# A minibinder interface with a nuclear transport factor 2 family protein

The starting design, a helical minibinder of 69 residues, lay with its helices 2 to 4 against a nuclear transport factor 2 family protein from Pelagibacterium.

Target sequence: MDEPERIVTSWCDAITRRDKDAFLGLCHEAVAFYGPEGAGVGHEVVSDWFDAEPMRITIKDMRTDGLTVRLDHHIDWLDANGDVEYEADNAAQIEIRDAKVYSYRRVEEPPHVAEDPVVSP

Starting binder sequence: MKTAEEYLELAVEAVERGEDEEEALFEIDQALRYFENNEEERVEVLKNPDRRALFFRILRYWRRIKREQ

Here is the predicted structure of the unmutated complex.
């Protein structure tokens, strides 16, 4: 497993375990969350995102090109009781810098998601 | 026309009224689309911790509506 993939795995695991110190320790000082639900830039912003958006991340696939990791994941968003409130499969692009997550961009779901059966080769 | 902050305020107001889920969904969709297309404005608005809290609140509300559909 490449070092970028180890970093992303540890970062996702920290989120799932609700380990805020581990999560922030793997975030670059200038970390940026982009995309439709992106929370902005910096440790203060992603710290608030971590508290406000409790979730469990299951990694389905990772593809690495240099310091860029393409991540397919399943996300369970949790309510106050720890029960799944919403879930989705989606993709993200993660950039690694200085052995930390420098950016996380959620992208639209791949066309082959189960709820779009019309597109079948 | 509207700024990122104004879009956020409209979405939050619709959520807080709590009377019409379709209206709230519409206002949330408008705000999220604006933020997606105007990342620099979003970053600036979300530097304010009170605005960040409101942003996360409308995202959570939006997910609940989507689950019901």
């Amino acid at each position: 497993m490449d070092e970028p993939e180890r970093i992303v795995t540890s970062w996702c695991d920290a989120i799932t375990r609700r380990d805020k110190d581990a999560f922030l320790g793997l975030c670059h000082e200038a970390v940026a969350f982009y995309g439709p639900e992106g929370a902005g830039v910096g440790h203060e912003v992603v710290s608030d995102w971590f508290d406000a958006e409790p979730m469990r991340i299951t990694i389905k696939d990772m593809r690495t090109d240099g310091l860029t990791v393409r991540l397919d994941h399943h996300i369970d968003w949790l309510d106050a009781n720890g029960d799944v409130e919403y879930e989705a499969d989606n993709a993200a692009q993660i950039e690694i810098r200085d052995a930390k997550v420098y950016s996380y961009r959620r992208v639209e779901e791949p066309p082959h998601v189960a709820e779009d059966p019309v597109v079948s080769p | 026309m509207k700024t990122a902050e104004e879009y956020l305020e409209l979405a939050v107001e619709a959520v807080e009224r709590g009377e019409d889920e379709e209206e709230a969904l519409f206002e949330i969709d408008q705000a999220l689309r604006y933020f997606e297309n105007n990342e620099e404005e979003r970053v600036e608005v979300l530097k304010n911790p009170d605005r960040r809290a409101l942003f996360f609140r409308i995202l959570r509300y939006w997910r609940r509506i989507k689950r019901e559909q």

Binder helix 3 ran along the target's Tyr34 to Val41. Helix 4 set Phe56 against the target's Asp48, Trp49 and Ala52, amid arginines that met acidic side chains. All structures and outcomes here were computed, and none was tested experimentally. Each mutant was made from, and compared with, the best design so far, called the template. Changes always refer to binder residues.

## Helix 4 and the target's strands

The first mutant combined L46D, R60M and K66R. Leu46 had touched target Ala39, Lys66 target Tyr86, and Arg60 target Glu85 and the Leu78 backbone. Predicted binding worsened greatly, and no reliable pose emerged. Methionine cannot keep arginine's salt bridge, though the new charge at position 46 may also have mattered.

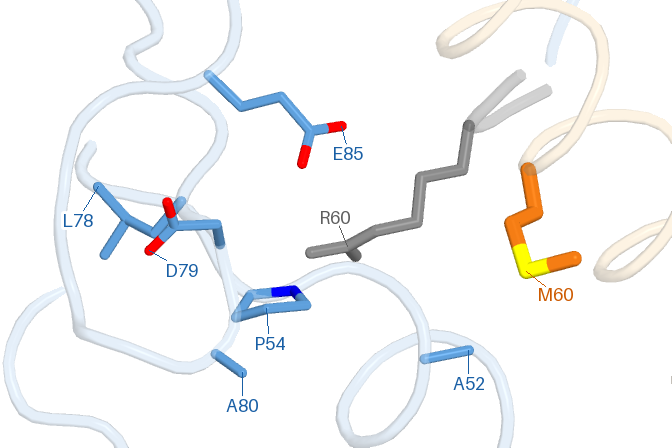
R60M on the template's pose near target Leu78 and Glu85, with the old side chain gray, the new one orange and target residues blue. Dashes in these pictures mark polar contacts in a single prediction; the text counts only contacts that most of the models share.

E39T and R60Q altered Glu39, which lay on target Tyr34 and paired with target Arg105, along with Arg60, the partner of target Glu85. Per the model, the pair probably impaired recognition severely. The placement was uncertain, plausibly because both salt bridges were removed.

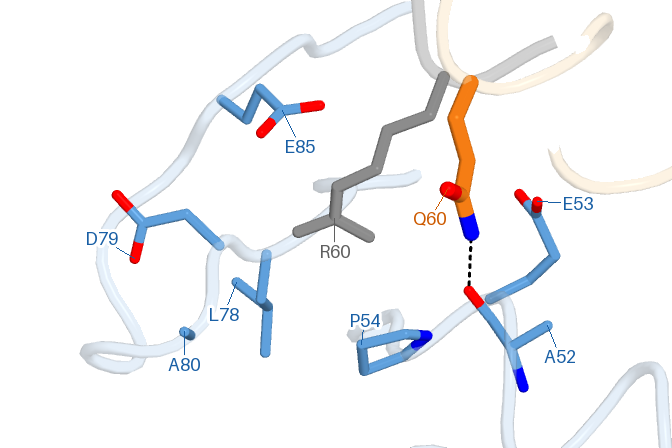
R60Q near target Glu53, Leu78 and Glu85.

E36A, N38H and R64K came next. Glu36 had rested on target Pro36, Asn38 had no stable partner, and Arg64 grazed target Glu85. Predicted binding went up, and this mutant became the template. Ala36 kept the proline contact, His38 and Lys64 made no lasting contact, and binder Trp62 reached target Tyr86. Shedding a carboxylate near an acidic target may have helped.

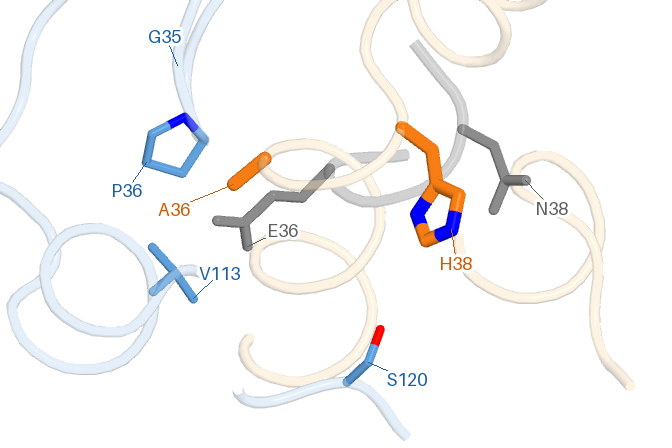
E36A and N38H near target Gly35, Pro36 and Val113.

N37K and R63K replaced Asn37, which brushed target Val119, and Arg63, which paired with target Glu53 and lay against target Trp77 and Tyr86. Modelled binding worsened sharply, leaving no dependable pose. Lysine kept the charge, so arginine's flat guanidinium group may have been what suited this site.

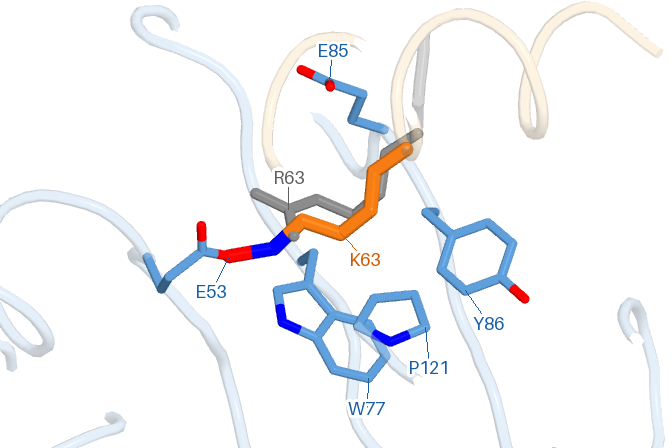
R63K near target Glu53, Trp77 and Tyr86.

## The target's helix and its surroundings

R42S and F56L shortened Arg42, hydrogen-bonded to the target backbone at Gly35 and Gly38, and Phe56, seated on target Ala39, Asp48, Trp49 and Ala52. The model indicated that these changes probably enhanced recognition, and they entered the template. The pose shifted: Ser42 bonded to the target's Ala39 backbone, binder Val43 gained target Ala39 and Gly40, and Leu56 retained target Asp48, Trp49 and Ala52. Smaller side chains perhaps let helix 3 settle closer.

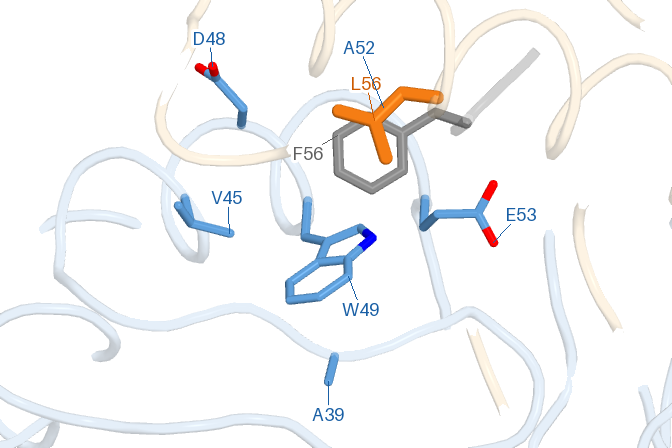
F56L near target Asp48, Trp49 and Ala52.

R52H, L56T and K64R followed. Arg52 had lain on target Val45 and paired with Asp48, Leu56 occupied the target's Trp49 patch, and Lys64 skimmed target Glu85. Computed binding went down steeply, without a credible pose. Losing a salt bridge and hydrophobic bulk together was a likely cause.

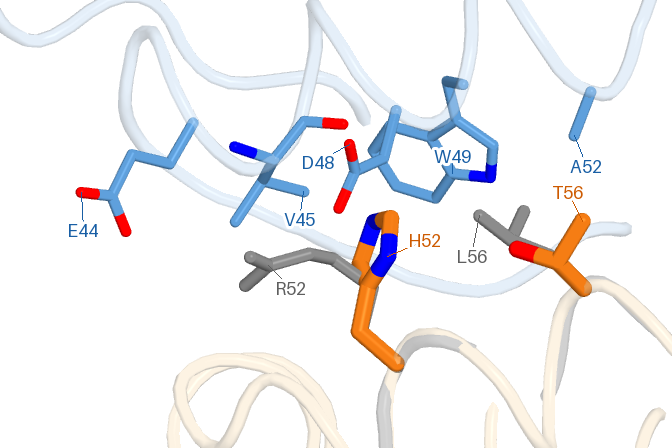
R52H and L56T on the template's pose near target Val45, Asp48 and Trp49.

F35Y and R67K altered Phe35, lightly touching target Gly38 and Ala39, and Arg67, which paired with target Asp79 and rested on Glu85. Predicted binding held, and the template was retained. Tyr35 remained marginal, and Lys67 kept only target Glu85, suggesting that the Asp79 salt bridge was dispensable.

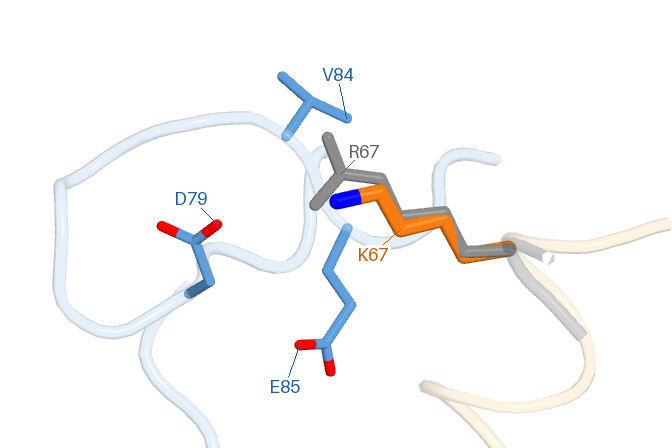
R67K near target Asp79 and Glu85.

F35W, S42A and L59A changed the peripheral Phe35, Ser42 on the target's Ala39 backbone, and Leu59 on target Glu37 and Glu53. Per the model, recognition was probably impaired. In a shifted pose, Trp35 had no stable partner, Ala42 lost the hydrogen bond, and Ala59 kept only target Glu37. The missing hydroxyl and reduced packing could each have contributed.

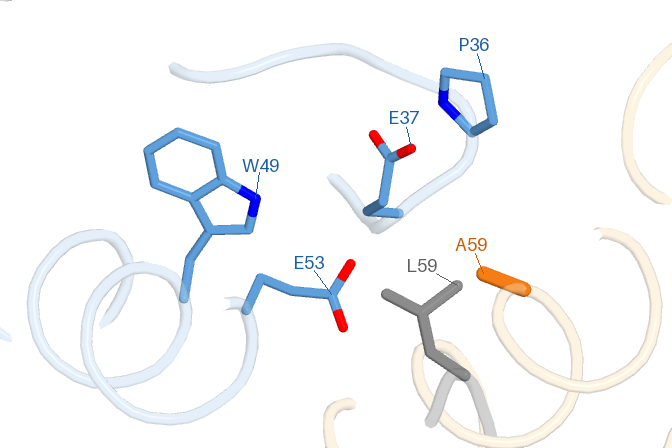
L59A near target Glu37, Trp49 and Glu53.

L56S and K64I replaced Leu56, on target Asp48, Trp49 and Ala52, and Lys64, at the edge of target Glu85. Expected binding fell far, and the model could not place the binder with confidence. Serine was probably too small and polar to cover the tryptophan.

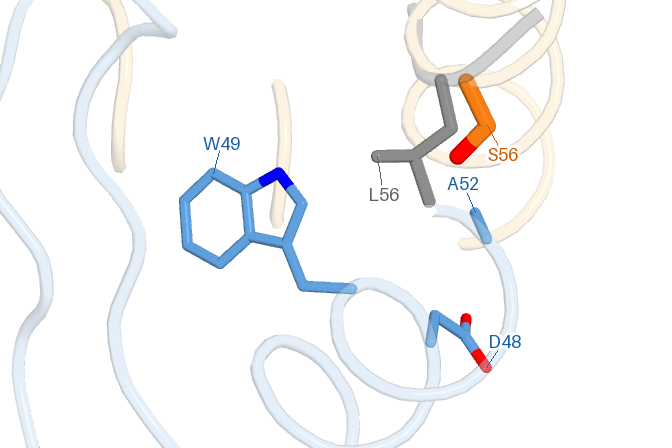
L56S on the template's pose near target Asp48, Trp49 and Ala52.

L32M, L56S and R67H involved Leu32, which grazed target Pro36, Leu56 on the target's helix, and Arg67 at target Asp79 and Glu85. Predicted binding worsened greatly. The binder moved, with His67 meeting target Tyr86 and neither Met32 nor Ser56 holding a contact. This again suggested a need for hydrophobic bulk at position 56.

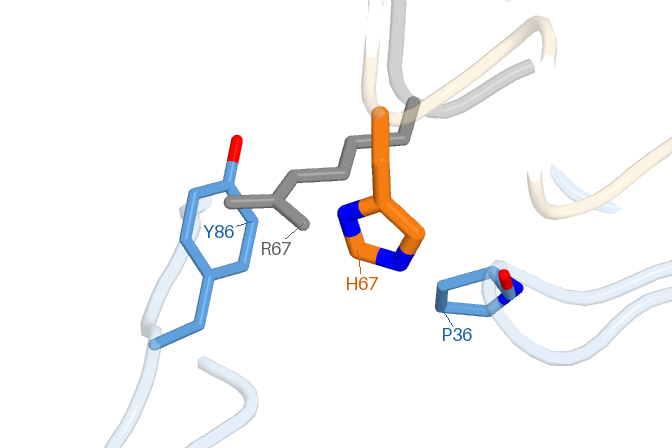
R67H near target Pro36 and Tyr86, with the old binder laid onto the new pose.

S42H, L59N and R67H altered the residues touching target Ala39, target Glu37 and Glu53, and target Asp79 and Glu85, respectively. In the model, recognition probably suffered badly. His42 kept the backbone bond and His67 met target Glu85 and Tyr86, but Asn59 scarcely reached its partners and binder Arg63 lost its salt bridge to target Glu37. Looser packing around position 59 was one possible explanation.

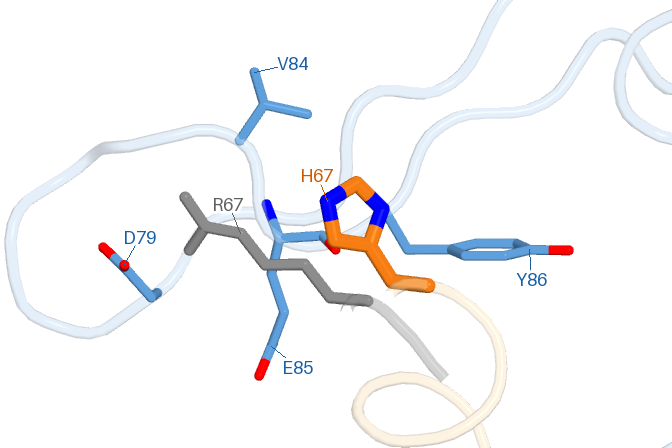
R67H near target Asp79, Glu85 and Tyr86.

## Around target Glu53 and Tyr86

F35H, R60Q and R63K changed the marginal Phe35, Arg60, now bonded to the target's Ala52 backbone, and Arg63, which paired with target Glu37 and Glu53 beside Trp77. Computed binding went down sharply. The pose shifted and none of the new residues held a contact, consistent with the arginines having anchored helix 4.

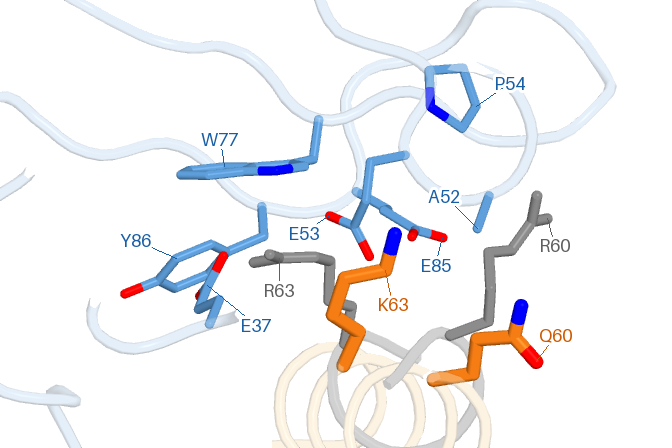
R63K and R60Q near target Glu37, Ala52, Glu53 and Trp77.

L56Y, W62M and R63D replaced Leu56 on target Trp49, Trp62, lightly touching target Tyr86, and Arg63 between target Glu37 and Glu53. Modelled binding worsened greatly, with no trustworthy pose. Aspartate would probably be repelled by those glutamates, so tyrosine at position 56 could not be judged separately.

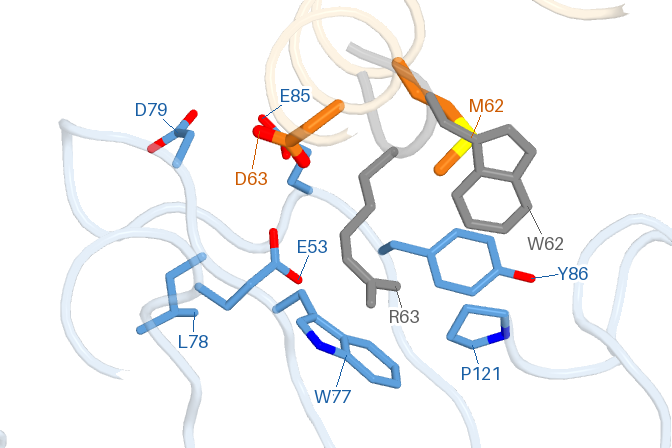
R63D and W62M on the template's pose near target Glu53, Trp77 and Tyr86.

R33K and R63N changed Arg33, which lacked a stable partner, and Arg63 at the target's glutamates. Per the model, recognition was probably much impaired, and the placement was unresolved. Since Arg33 lay off the interface, the short, neutral Asn63 was the likelier cause.

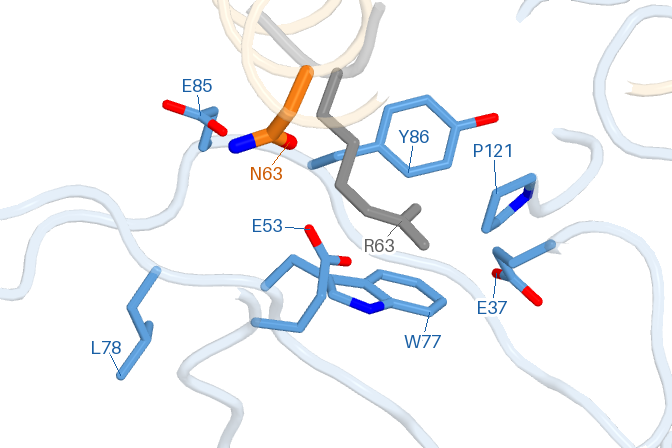
R63N on the template's pose near target Glu37, Glu53 and Trp77.

R52L and K66Y replaced Arg52, on target Val45 and Asp48, and Lys66, on target Tyr86. Predicted binding dropped far, and no convincing pose formed. Leucine cannot pair with aspartate, although the bulky tyrosine may have shared responsibility.

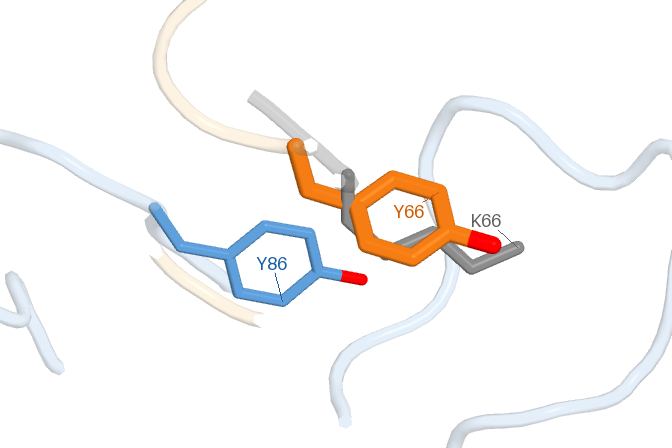
K66Y on the template's pose near target Tyr86.

## Binder helices 2 and 4

D29T, R52Q and L56A altered Asp29, which had no lasting contact, and Arg52 and Leu56, both on the target's helix around Asp48. Expected binding worsened severely, without a reliable pose. Charge pairing and hydrophobic cover on that helix were probably lost together.

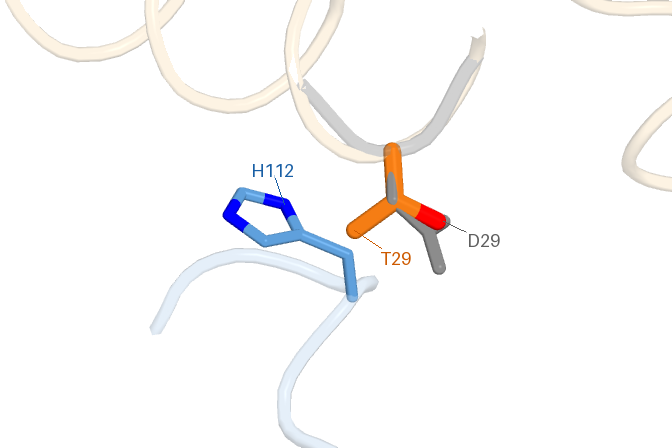
D29T on the template's pose near target His112.

D29E, L32F and R67Q changed the unengaged Asp29, Leu32 at the edge of target Pro36, and Arg67 at target Asp79 and Glu85. According to the model, they probably enhanced recognition, and the mutant became the template. Glu29 and Phe32 reached target Val113, and Phe32 also met target Glu37. Gln67 lay on target Glu85 and Tyr86, while binder Trp62 gained target His112. The larger helix 2 side chains plausibly widened the interface, though no change was tested alone.

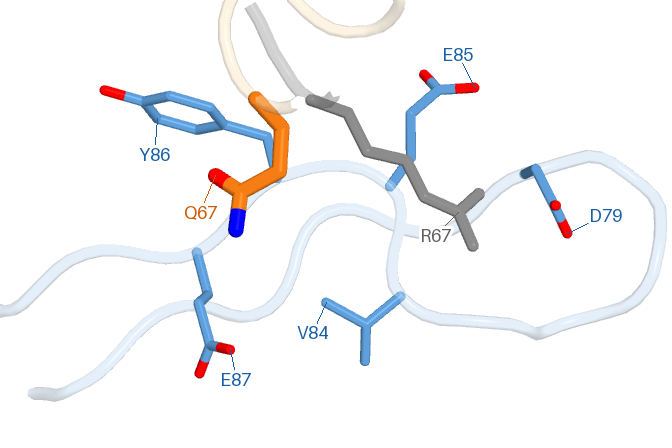
R67Q near target Asp79, Glu85 and Tyr86.

R60L, W62L and R63M replaced Arg60, now paired with target Glu53 and Glu85, Trp62, on target Tyr86 and His112, and Arg63, paired with target Glu37 and Glu53. Predicted binding went down steeply, and the pose became uncertain. Nonpolar side chains presumably left these carboxylates without partners.

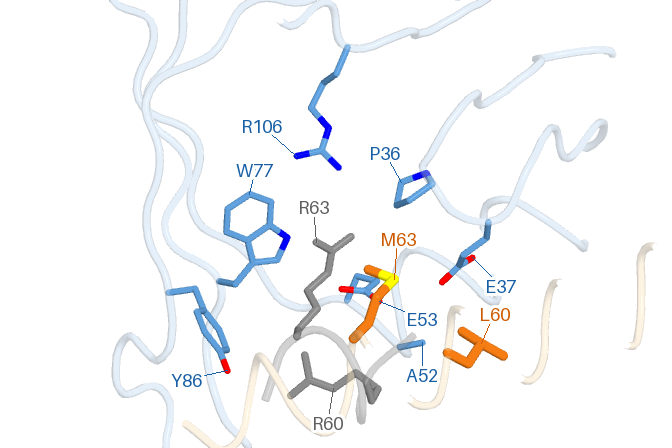
R63M and R60L near target Glu37, Glu53 and Trp77.

## The interface as a whole

The best design carried D29E, L32F, E36A, N38H, R42S, F56L, R64K and R67Q. It had a confidently modelled interface and was predicted to bind far better than the start.

Best binder sequence: MKTAEEYLELAVEAVERGEDEEEALFEIEQAFRYFANHEEESVEVLKNPDRRALFLRILRYWRKIKQEQ

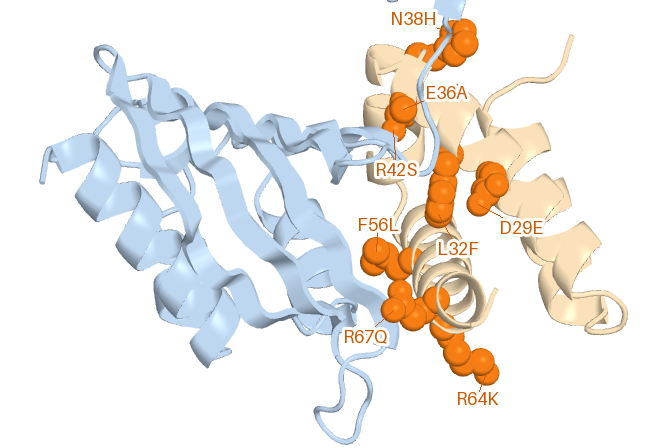
The whole final complex, with the target pale blue, the binder pale orange and side chains differing from the start as orange spheres.

The predictions favored arginines at binder positions 52, 60 and 63, facing the target's Asp48, Glu85, Glu53 and Glu37. They also favored leucine at 56 on target Trp49, leucine at 59 against target Glu37 and Glu53, and serine at 42 bonding to the target's Ala39 backbone. Binder Glu39 retained its pairing with target Arg105. At the edges, Glu29 and Phe32 toward target Val113 accompanied a predicted gain, as did alanine at 36, while position 67 accepted lysine or glutamine.

The predictions disfavored replacing any of those arginines, even with lysine at 63, and placing small or polar residues at 56 or 59. Because every mutant combined changes, these preferences remained inferences from recurring patterns.